# Editing a minibinder against a PemK/MazF family toxin

The target is a type II toxin-antitoxin system PemK/MazF family toxin from Bacteroidales.

Target sequence: MVVSSVEQREIVEVPFIMPDGSILPHPALVISRNELQEDEDGMFYAVLISTKNHFPEYTIKIQDEWLNKPLGKQSFFITHLVNMFNVSDVMKRNNRFIKKNHFDEVIDVIINNIIG

Starting minibinder: SEEEVERMVAEYRRRYDAAMALLAAGRREEARARLEELQEKMRAFYLESDGDSKALDKLLDEVFNALREYFGE

Folding the sequences together gives this model.
Amino acid sequence: MVVSSVEQREIVEVPFIMPDGSILPHPALVISRNELQEDEDGMFYAVLISTKNHFPEYTIKIQDEWLNKPLGKQSFFITHLVNMFNVSDVMKRNNRFIKKNHFDEVIDVIINNIIG
Amino acid sequence: SEEEVERMVAEYRRRYDAAMALLAAGRREEARARLEELQEKMRAFYLESDGDSKALDKLLDEVFNALREYFGE
Repeated sequence: MVVSSVEQREIVEVPFIMPDGSILPHPALVISRNELQEDEDGMFYAVLISTKNHFPEYTIKIQDEWLNKPLGKQSFFITHLVNMFNVSDVMKRNNRFIKKNHFDEVIDVIINNIIG
Repeated sequence: SEEEVERMVAEYRRRYDAAMALLAAGRREEARARLEELQEKMRAFYLESDGDSKALDKLLDEVFNALREYFGE
């Protein structure tokens, strides 16, 4: 299936570039506005989701109730690992979304702790 | 509102049933197009309503599963 669009607050599987340069399939949270995607021919930005908590200062522990579809393993938003993608990069899609208030918390962490 | 969400879920259910009727009638590509459009609209509405409706989430799953089962999506 060809993915033509994704939604802000959606979790999709993408080929994420890790800090060591490796590219591995990971769930990732779409943080960019849908307007960017429309304006830039499918571009979006997403935050890594991982089961590893190597950087606790930059991680947010995900609670099952934040998602309509829990991930099945204890996972974390790794807020300092953000990649650019195109919608054509999406490998898997399961209509998985985060609630607005918890999405806003993730954005606040990025703004306050990563960007400054 | 809760009433508005219930009305929209009922409308989406009718669109789903109509698409499945097209599939049963052998109008395969038309059914696929209707289901894909419906899924897109439901995703947007789900996020707009902040995911508070279990009925909407369940119907979204039904549409997703139909696309995968019948069209390999």

All structures and binding effects described here are computed predictions, with no experimental measurements behind them.

## Candidate 1: E73D

The binder's last residue, E73, rests against target M1. What happens when E73D shortens it by one carbon?

Prediction: The edit is harmless but brings no gain, so the starting design remains the parent sequence. D73 keeps the charge and only grazes M1, suggesting that this contact matters little.

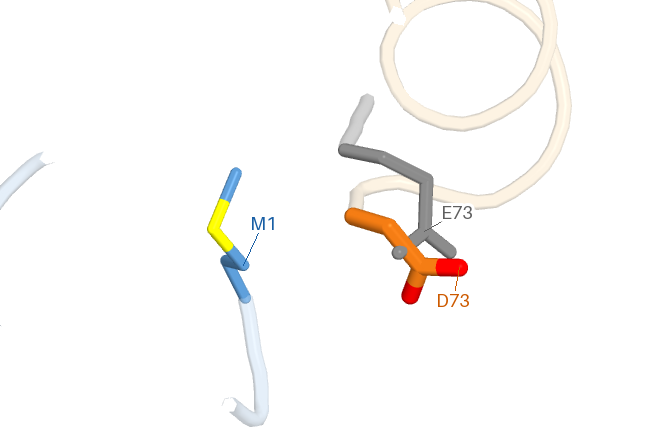
E73D beside target M1, with the old side chain gray, the new one orange and the target blue. Dashes in these pictures mark polar contacts in a single prediction; some don't hold up in repeat predictions, and the text doesn't count them.

## Candidate 2: D50V and L60Q

Binder loop residue D50 forms a salt bridge with target R9 and a hydrogen bond to the target's K100 backbone. L60, on binder helix 3, lies against target N95. How do D50V and L60Q fare together?

Prediction: The modelled interface deteriorates sharply, and both edits are dropped. No reliable pose emerges. Valine cannot make aspartate's polar contacts and glutamine is less hydrophobic than leucine, so either could be responsible.

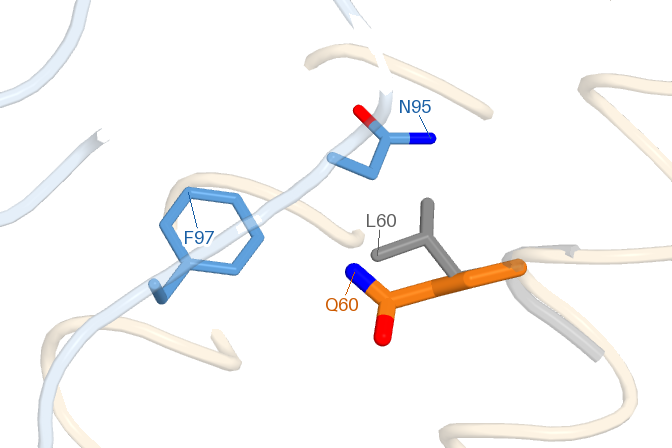
L60Q laid onto the earlier pose, near target N95 and F97.

## Candidate 3: R43Q and D50M

R43, on binder helix 2, hydrogen-bonds to target N95 and lies against F97 and the like-charged R93. What if R43Q removes its charge while D50M replaces the binder's partner for target R9?

Prediction: A large predicted loss leaves the parent sequence unchanged. The binder cannot be placed with confidence. Any relief of repulsion is probably outweighed by losing arginine's reach, aspartate's polar contacts, or both.

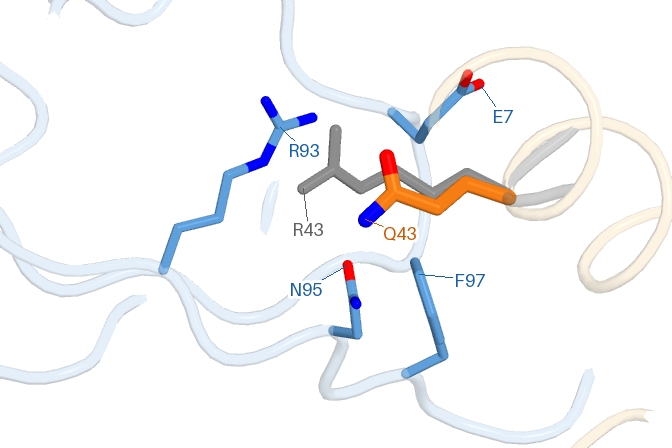
R43Q laid onto the earlier pose, among target E7, R93, N95 and F97.

## Candidate 4: A44K

A44, on binder helix 2, scarcely reaches target E7. What does the longer, positive side chain of A44K do?

Prediction: The modelled interface improves, and A44K joins the parent sequence. K44 forms a salt bridge with E7. Lysine likely helps by reaching an acidic group that alanine's methyl cannot engage.

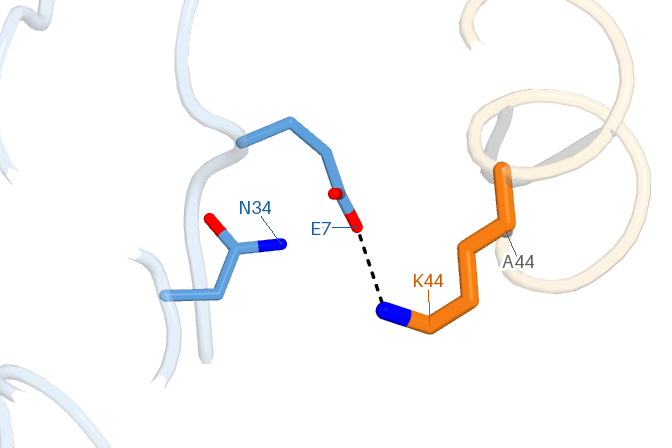
A44K with target E7 and N34.

## Candidate 5: Q39N

Binder Q39, also on helix 2, hydrogen-bonds to target N95. Does it matter if Q39N holds the same amide on a shorter side chain?

Prediction: The predicted effect is positive, and Q39N is carried forward. N39 keeps the bond to N95. Elsewhere, binder R43 gains a salt bridge with target E10 and binder G51 makes a backbone hydrogen bond to target K99, while binder D57 loses its links to target N68 and K69. The shorter amide may let helix 2 settle more favorably.

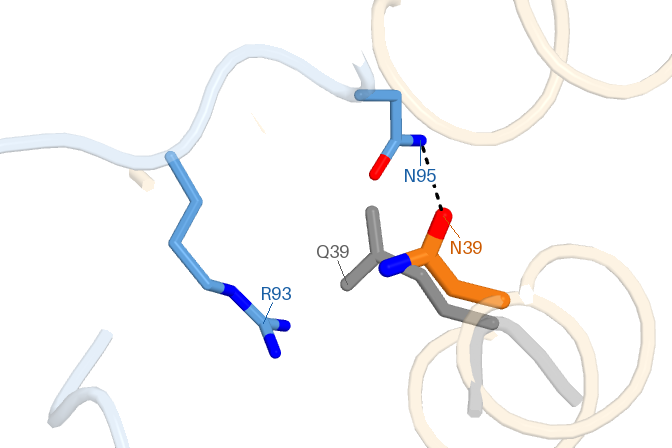
Q39N with target R93 and N95.

## Candidate 6: E73D

In the updated parent sequence, E73 still lies against target M1. How does E73D behave in this setting?

Prediction: The predicted effect is neutral, and the edit is not kept. D73 also rests on M1, so either acid seems to serve.

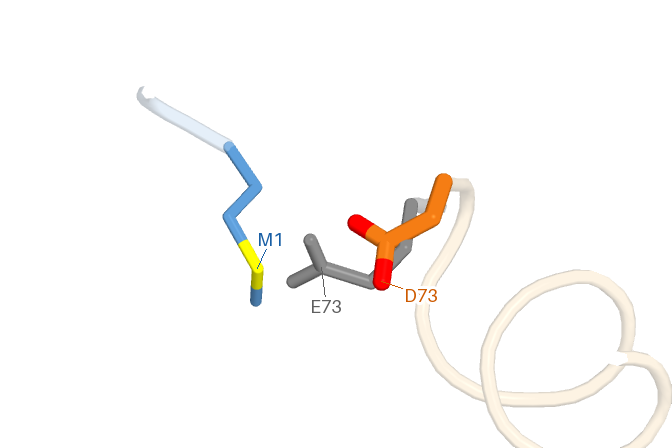
E73D next to target M1.

## Candidate 7: D50Y and D61Y

Binder D50 now contacts target R9, K99 and K100, while D61, on binder helix 3, forms a salt bridge with target K69. What follows when D50Y and D61Y make both aromatic?

Prediction: The pair is predicted to be very harmful and is discarded. There is no dependable pose. Removing two acids that face positive residues is a plausible cause, as is the added bulk.

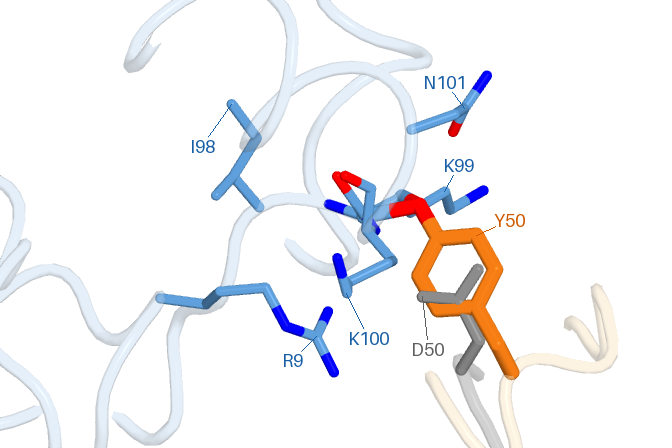
D50Y with target R9, I98, K99, K100 and N101.

## Candidate 8: R43K and F64A

Binder R43 pairs with target E10, hydrogen-bonds to N95 and lies along R93, N95 and F97. F64, on binder helix 3, touches target N94. What comes of R43K, which preserves the charge, plus F64A, which removes the ring?

Prediction: The predicted loss is large, and neither edit stays. K43 still touches N95 and F97 but lacks the salt bridge and hydrogen bond. A64 touches N94 and N95, and the binder loop loses its backbone bonds to target K99. Lysine may be a poor substitute for arginine's branched bonding group, although F64A could contribute too.

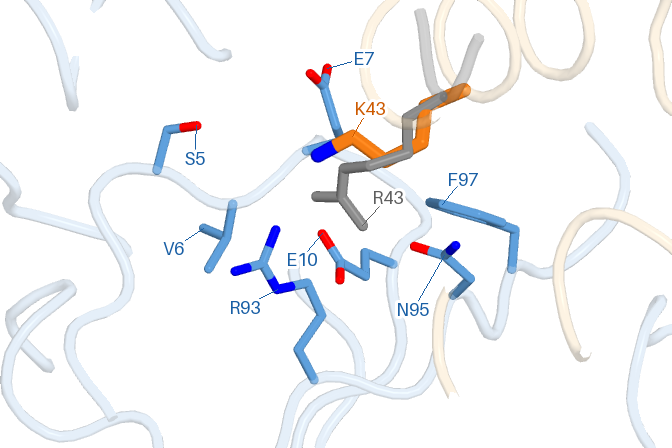
R43K among target residues including E10, R93, N95 and F97.

## Candidate 9: R43H

Binder R43 reaches target E10, R93, N95 and F97 at once. How does a compact ring do there, with R43H alone?

Prediction: The modelled interface deteriorates severely, so arginine stays. No trustworthy pose is found. Histidine is shorter and usually neutral, and probably cannot span the same partners.

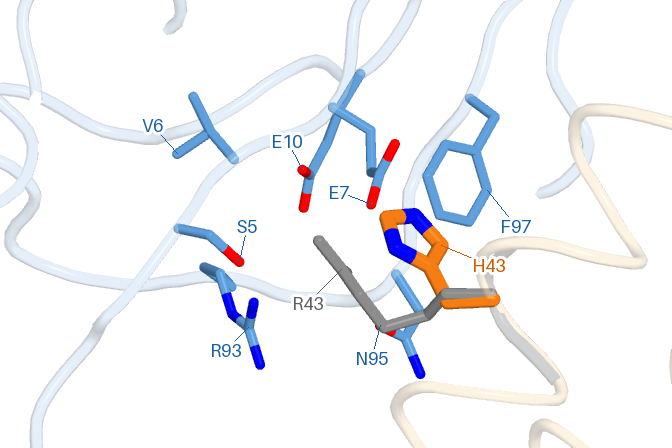
R43H laid onto the earlier pose, near target E10, R93, N95 and F97.

## Candidate 10: L47D

L47, on binder helix 2, nestles against target E7, R9 and F97, with a backbone hydrogen bond to R9. What if L47D puts an acid beside that arginine?

Prediction: The predicted effect is strongly negative, and the edit is dropped. The binder's placement becomes uncertain. Despite its charged neighbors, this spot likely needs a nonpolar side chain to cover F97, and aspartate may also repel E7.

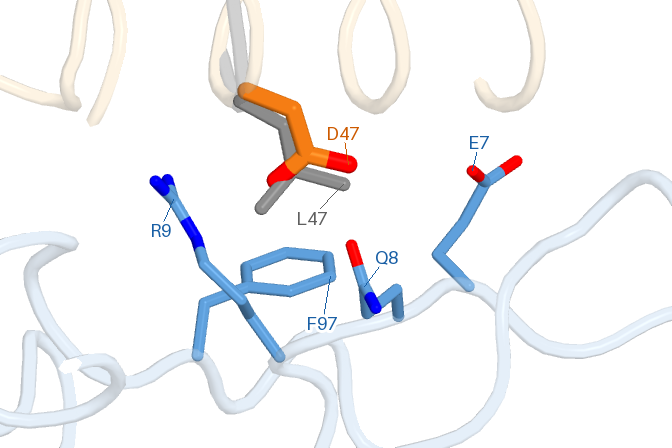
L47D laid onto the earlier pose, with target E7, Q8, R9 and F97.

## Candidate 11: L60F and F64H

Binder L60 and F64 lean on target N95 and N94, respectively. How does helix 3 respond to a bigger side chain from L60F and a more polar one from F64H?

Prediction: A large predicted loss rules the pair out. With no reliable pose, contacts cannot explain it, though crowding at position 60 or poorer packing at 64 is possible.

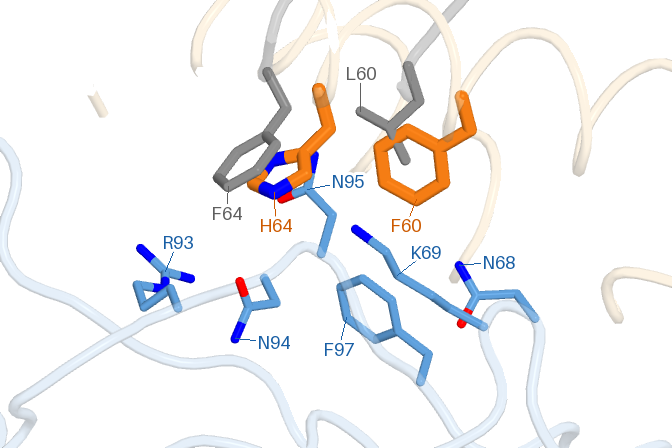
L60F and F64H with target N68, K69, R93, N94, N95 and F97.

## Candidate 12: R43Q

Binder R43 offers target E10 a charge and target N95 a hydrogen bond. What does R43Q, with its neutral amide, do by itself?

Prediction: It is predicted to be very harmful and is set aside. Again the model settles on no clear pose. Position 43 is therefore sensitive even with binder D50 intact, probably because it needs arginine's length, charge and bonding geometry together.

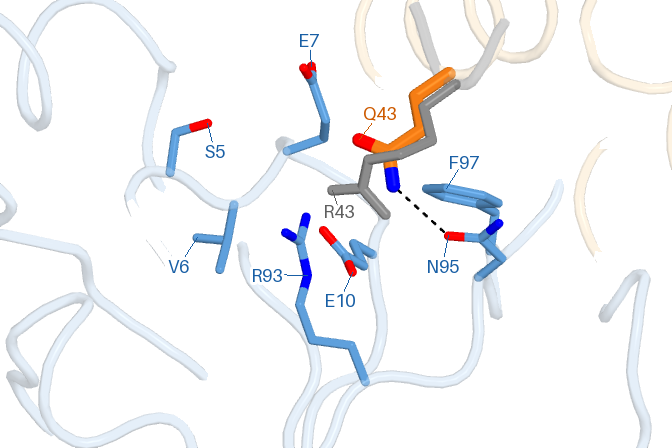
R43Q among target residues including E10, R93, N95 and F97.

## Candidate 13: E36I

E36, on binder helix 2, only brushes target M1. Does the hydrophobic edit E36I make a difference beside that methionine?

Prediction: The modelled interface fares about the same, and the parent sequence stands. I36 makes no lasting target contact, and binder G51 loses its backbone bond to target K99. Position 36 appears peripheral.

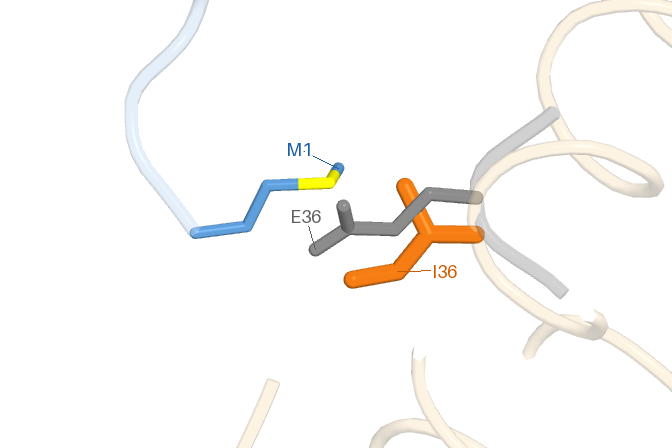
E36I near target M1.

## Candidate 14: L47K

Binder L47 sits against target E7, R9 and F97. What happens when L47K supplies a long carbon chain with a positive tip?

Prediction: The predicted effect is negative, so leucine remains. K47 keeps the E7 contact and the backbone bond to R9, but no longer packs against R9 or F97. A few contacts appear elsewhere, yet binder D50 loses its bonds to target R9, K99 and K100. A positive charge near R9 may unsettle that neighboring network.

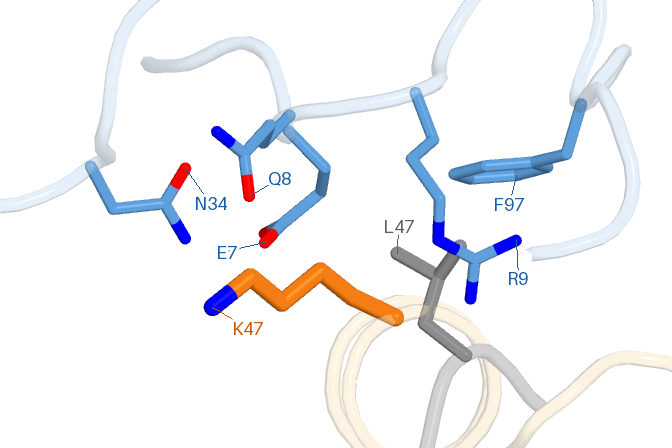
L47K with target E7, Q8, R9, N34 and F97.

## Candidate 15: L47F and L60V

Binder L47 covers target E7, R9 and F97, and binder L60 meets target N95. What if both stay hydrophobic, with L47F growing and L60V shrinking?

Prediction: The modelled interface deteriorates greatly, and neither edit is kept. No convincing pose results. Shape seems to matter alongside hydrophobicity, although the two edits cannot be judged separately.

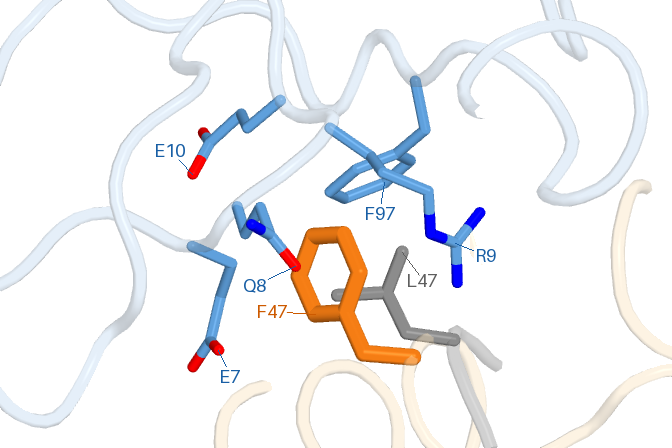
L47F with target E7, Q8, R9, E10 and F97.

## Candidate 16: Y46Q

Y46, on binder helix 2, lies against target N68 and F97. What is the effect of Y46Q, which trades its ring for an amide?

Prediction: The predicted loss is large, and tyrosine is retained. The binder has no well-defined position on the target. A flexible glutamine likely cannot replace the broad, flat surface that tyrosine offers F97.

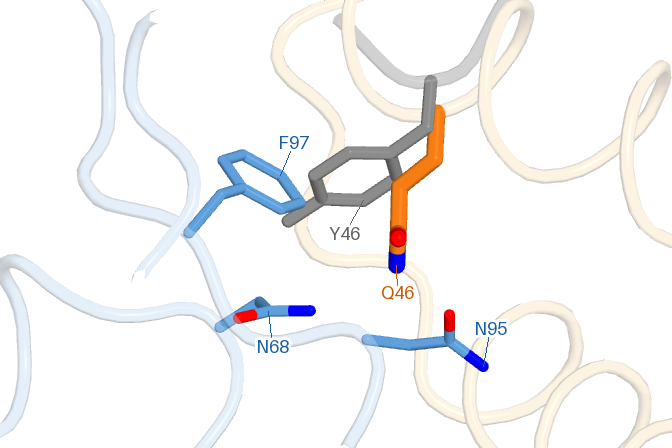
Y46Q with target N68, N95 and F97.

## Candidate 17: L47D and D50N

Binder L47 packs against target R9, while binder D50 pairs with its charge. What if L47D and D50N move the acid from position 50 to 47?

Prediction: The predicted effect is strongly negative, and the pair is discarded. D47 does form a salt bridge with R9 and touches target K100, while N50 keeps only a backbone bond to target K99. The pose shifts, and binder N39, E40 and R43 lose their respective bonds to target N95, R93 and E10. R43 pairs with target E7 instead, but the new bridges apparently cannot make up for the original arrangement.

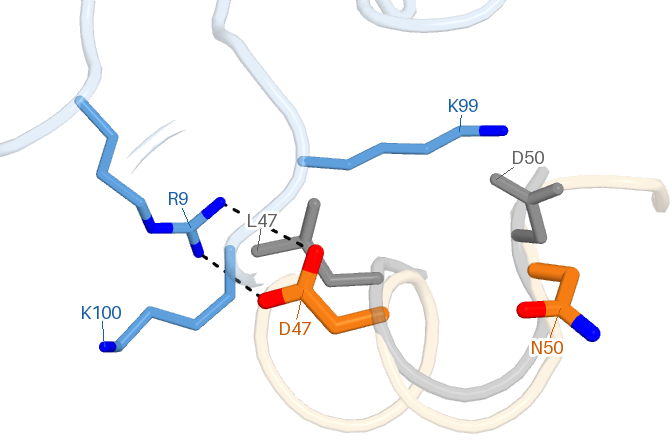
L47D and D50N with target R9, K99 and K100, the old binder laid onto the new pose.

## Candidate 18: F64L and E73D

Binder F64 rests on target N94, and binder E73 on target M1. How does F64L, smaller but still hydrophobic, combine with E73D?

Prediction: The pair is predicted to be helpful, and both edits enter the parent sequence. L64 touches target N94 and N95, and D73 adds a hydrogen bond to the M1 backbone. Binder R68 gains hydrogen bonds to target N94 and the R93 backbone, and binder D57 regains one to target N68, while the loop's backbone bonds to target K99 disappear.

Leucine may let helix 3 sit more snugly. E73D alone is neutral, which points toward F64L or the combination, but F64L is not tested separately.

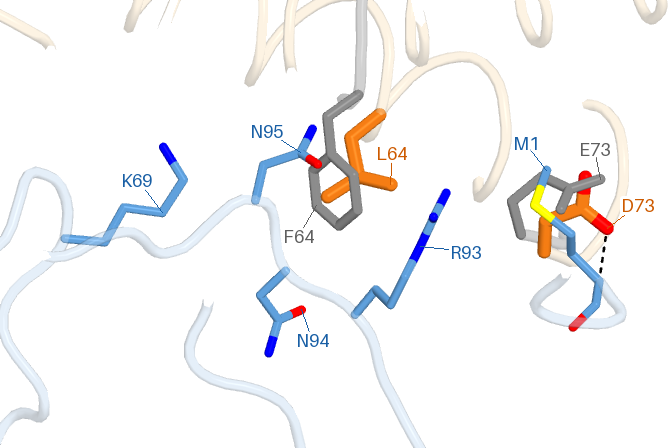
F64L and E73D with target M1, K69, R93, N94 and N95.

## Candidate 19: D50R

Binder D50 still pairs with target R9, touches K100 and hydrogen-bonds to its backbone. What does reversing the charge with D50R do?

Prediction: The result is a predicted loss, so aspartate stays. R50 finds no stable target contact, probably because it is repelled by this positive patch and cannot accept a backbone hydrogen bond as aspartate can.

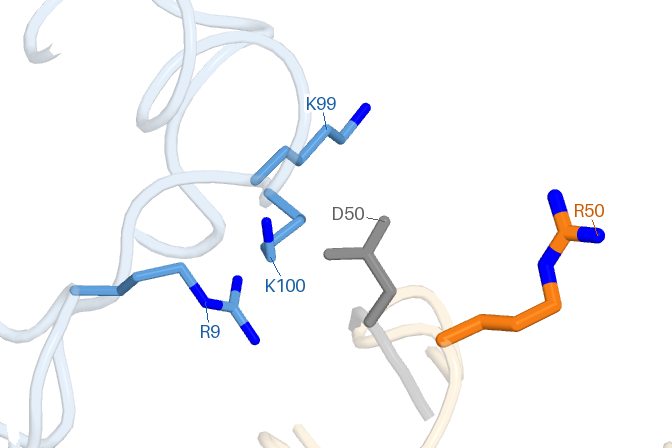
D50R with target R9, K99 and K100.

## The resulting design

Candidate 18 is the best design overall. It carries Q39N, A44K, F64L and E73D, with a confidently modelled interface and a large predicted gain over the start.

Final sequence: SEEEVERMVAEYRRRYDAAMALLAAGRREEARARLEELNEKMRKFYLESDGDSKALDKLLDEVLNALREYFGD

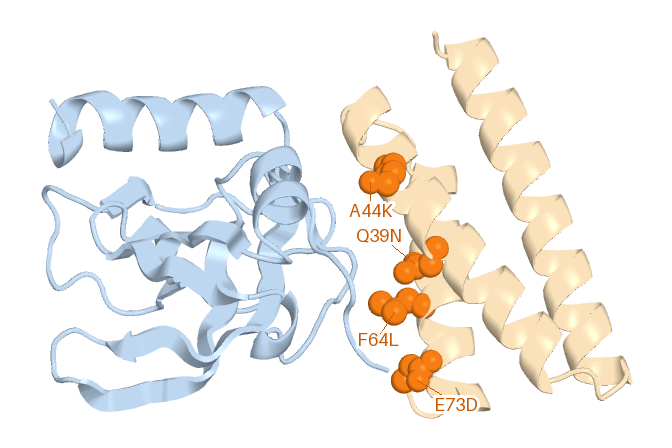
The whole final complex, with the target pale blue, the binder pale orange and side chains that differ from the start as orange spheres.

## What this target wants from a binder

The predictions favor a core on binder helix 2, gathered around target F97. Position 43 wants arginine, which reaches target E10 and N95 together. Position 46 does best with its aromatic tyrosine, and position 47 with leucine against target E7, R9 and F97. In the following loop, an aspartate at 50 complements target R9 and the K100 backbone.

Around that core, the predictions favor a short amide at binder position 39 for target N95 and a lysine at 44 for target E7. On helix 3, the best design has leucines at 60 and 64, acids at 57 and 61 facing target K69, and an arginine at 68 reaching target R93 and N94, though none of these is tested alone. Binder positions 36 and 73, near target M1, tolerate the edits tried.

The predictions argue against shortening R43, removing the ring at 46, placing either charge at 47 or reversing the charge at 50. They favor adding a salt bridge where a side chain has little to do, and disfavor one that costs the core its packing.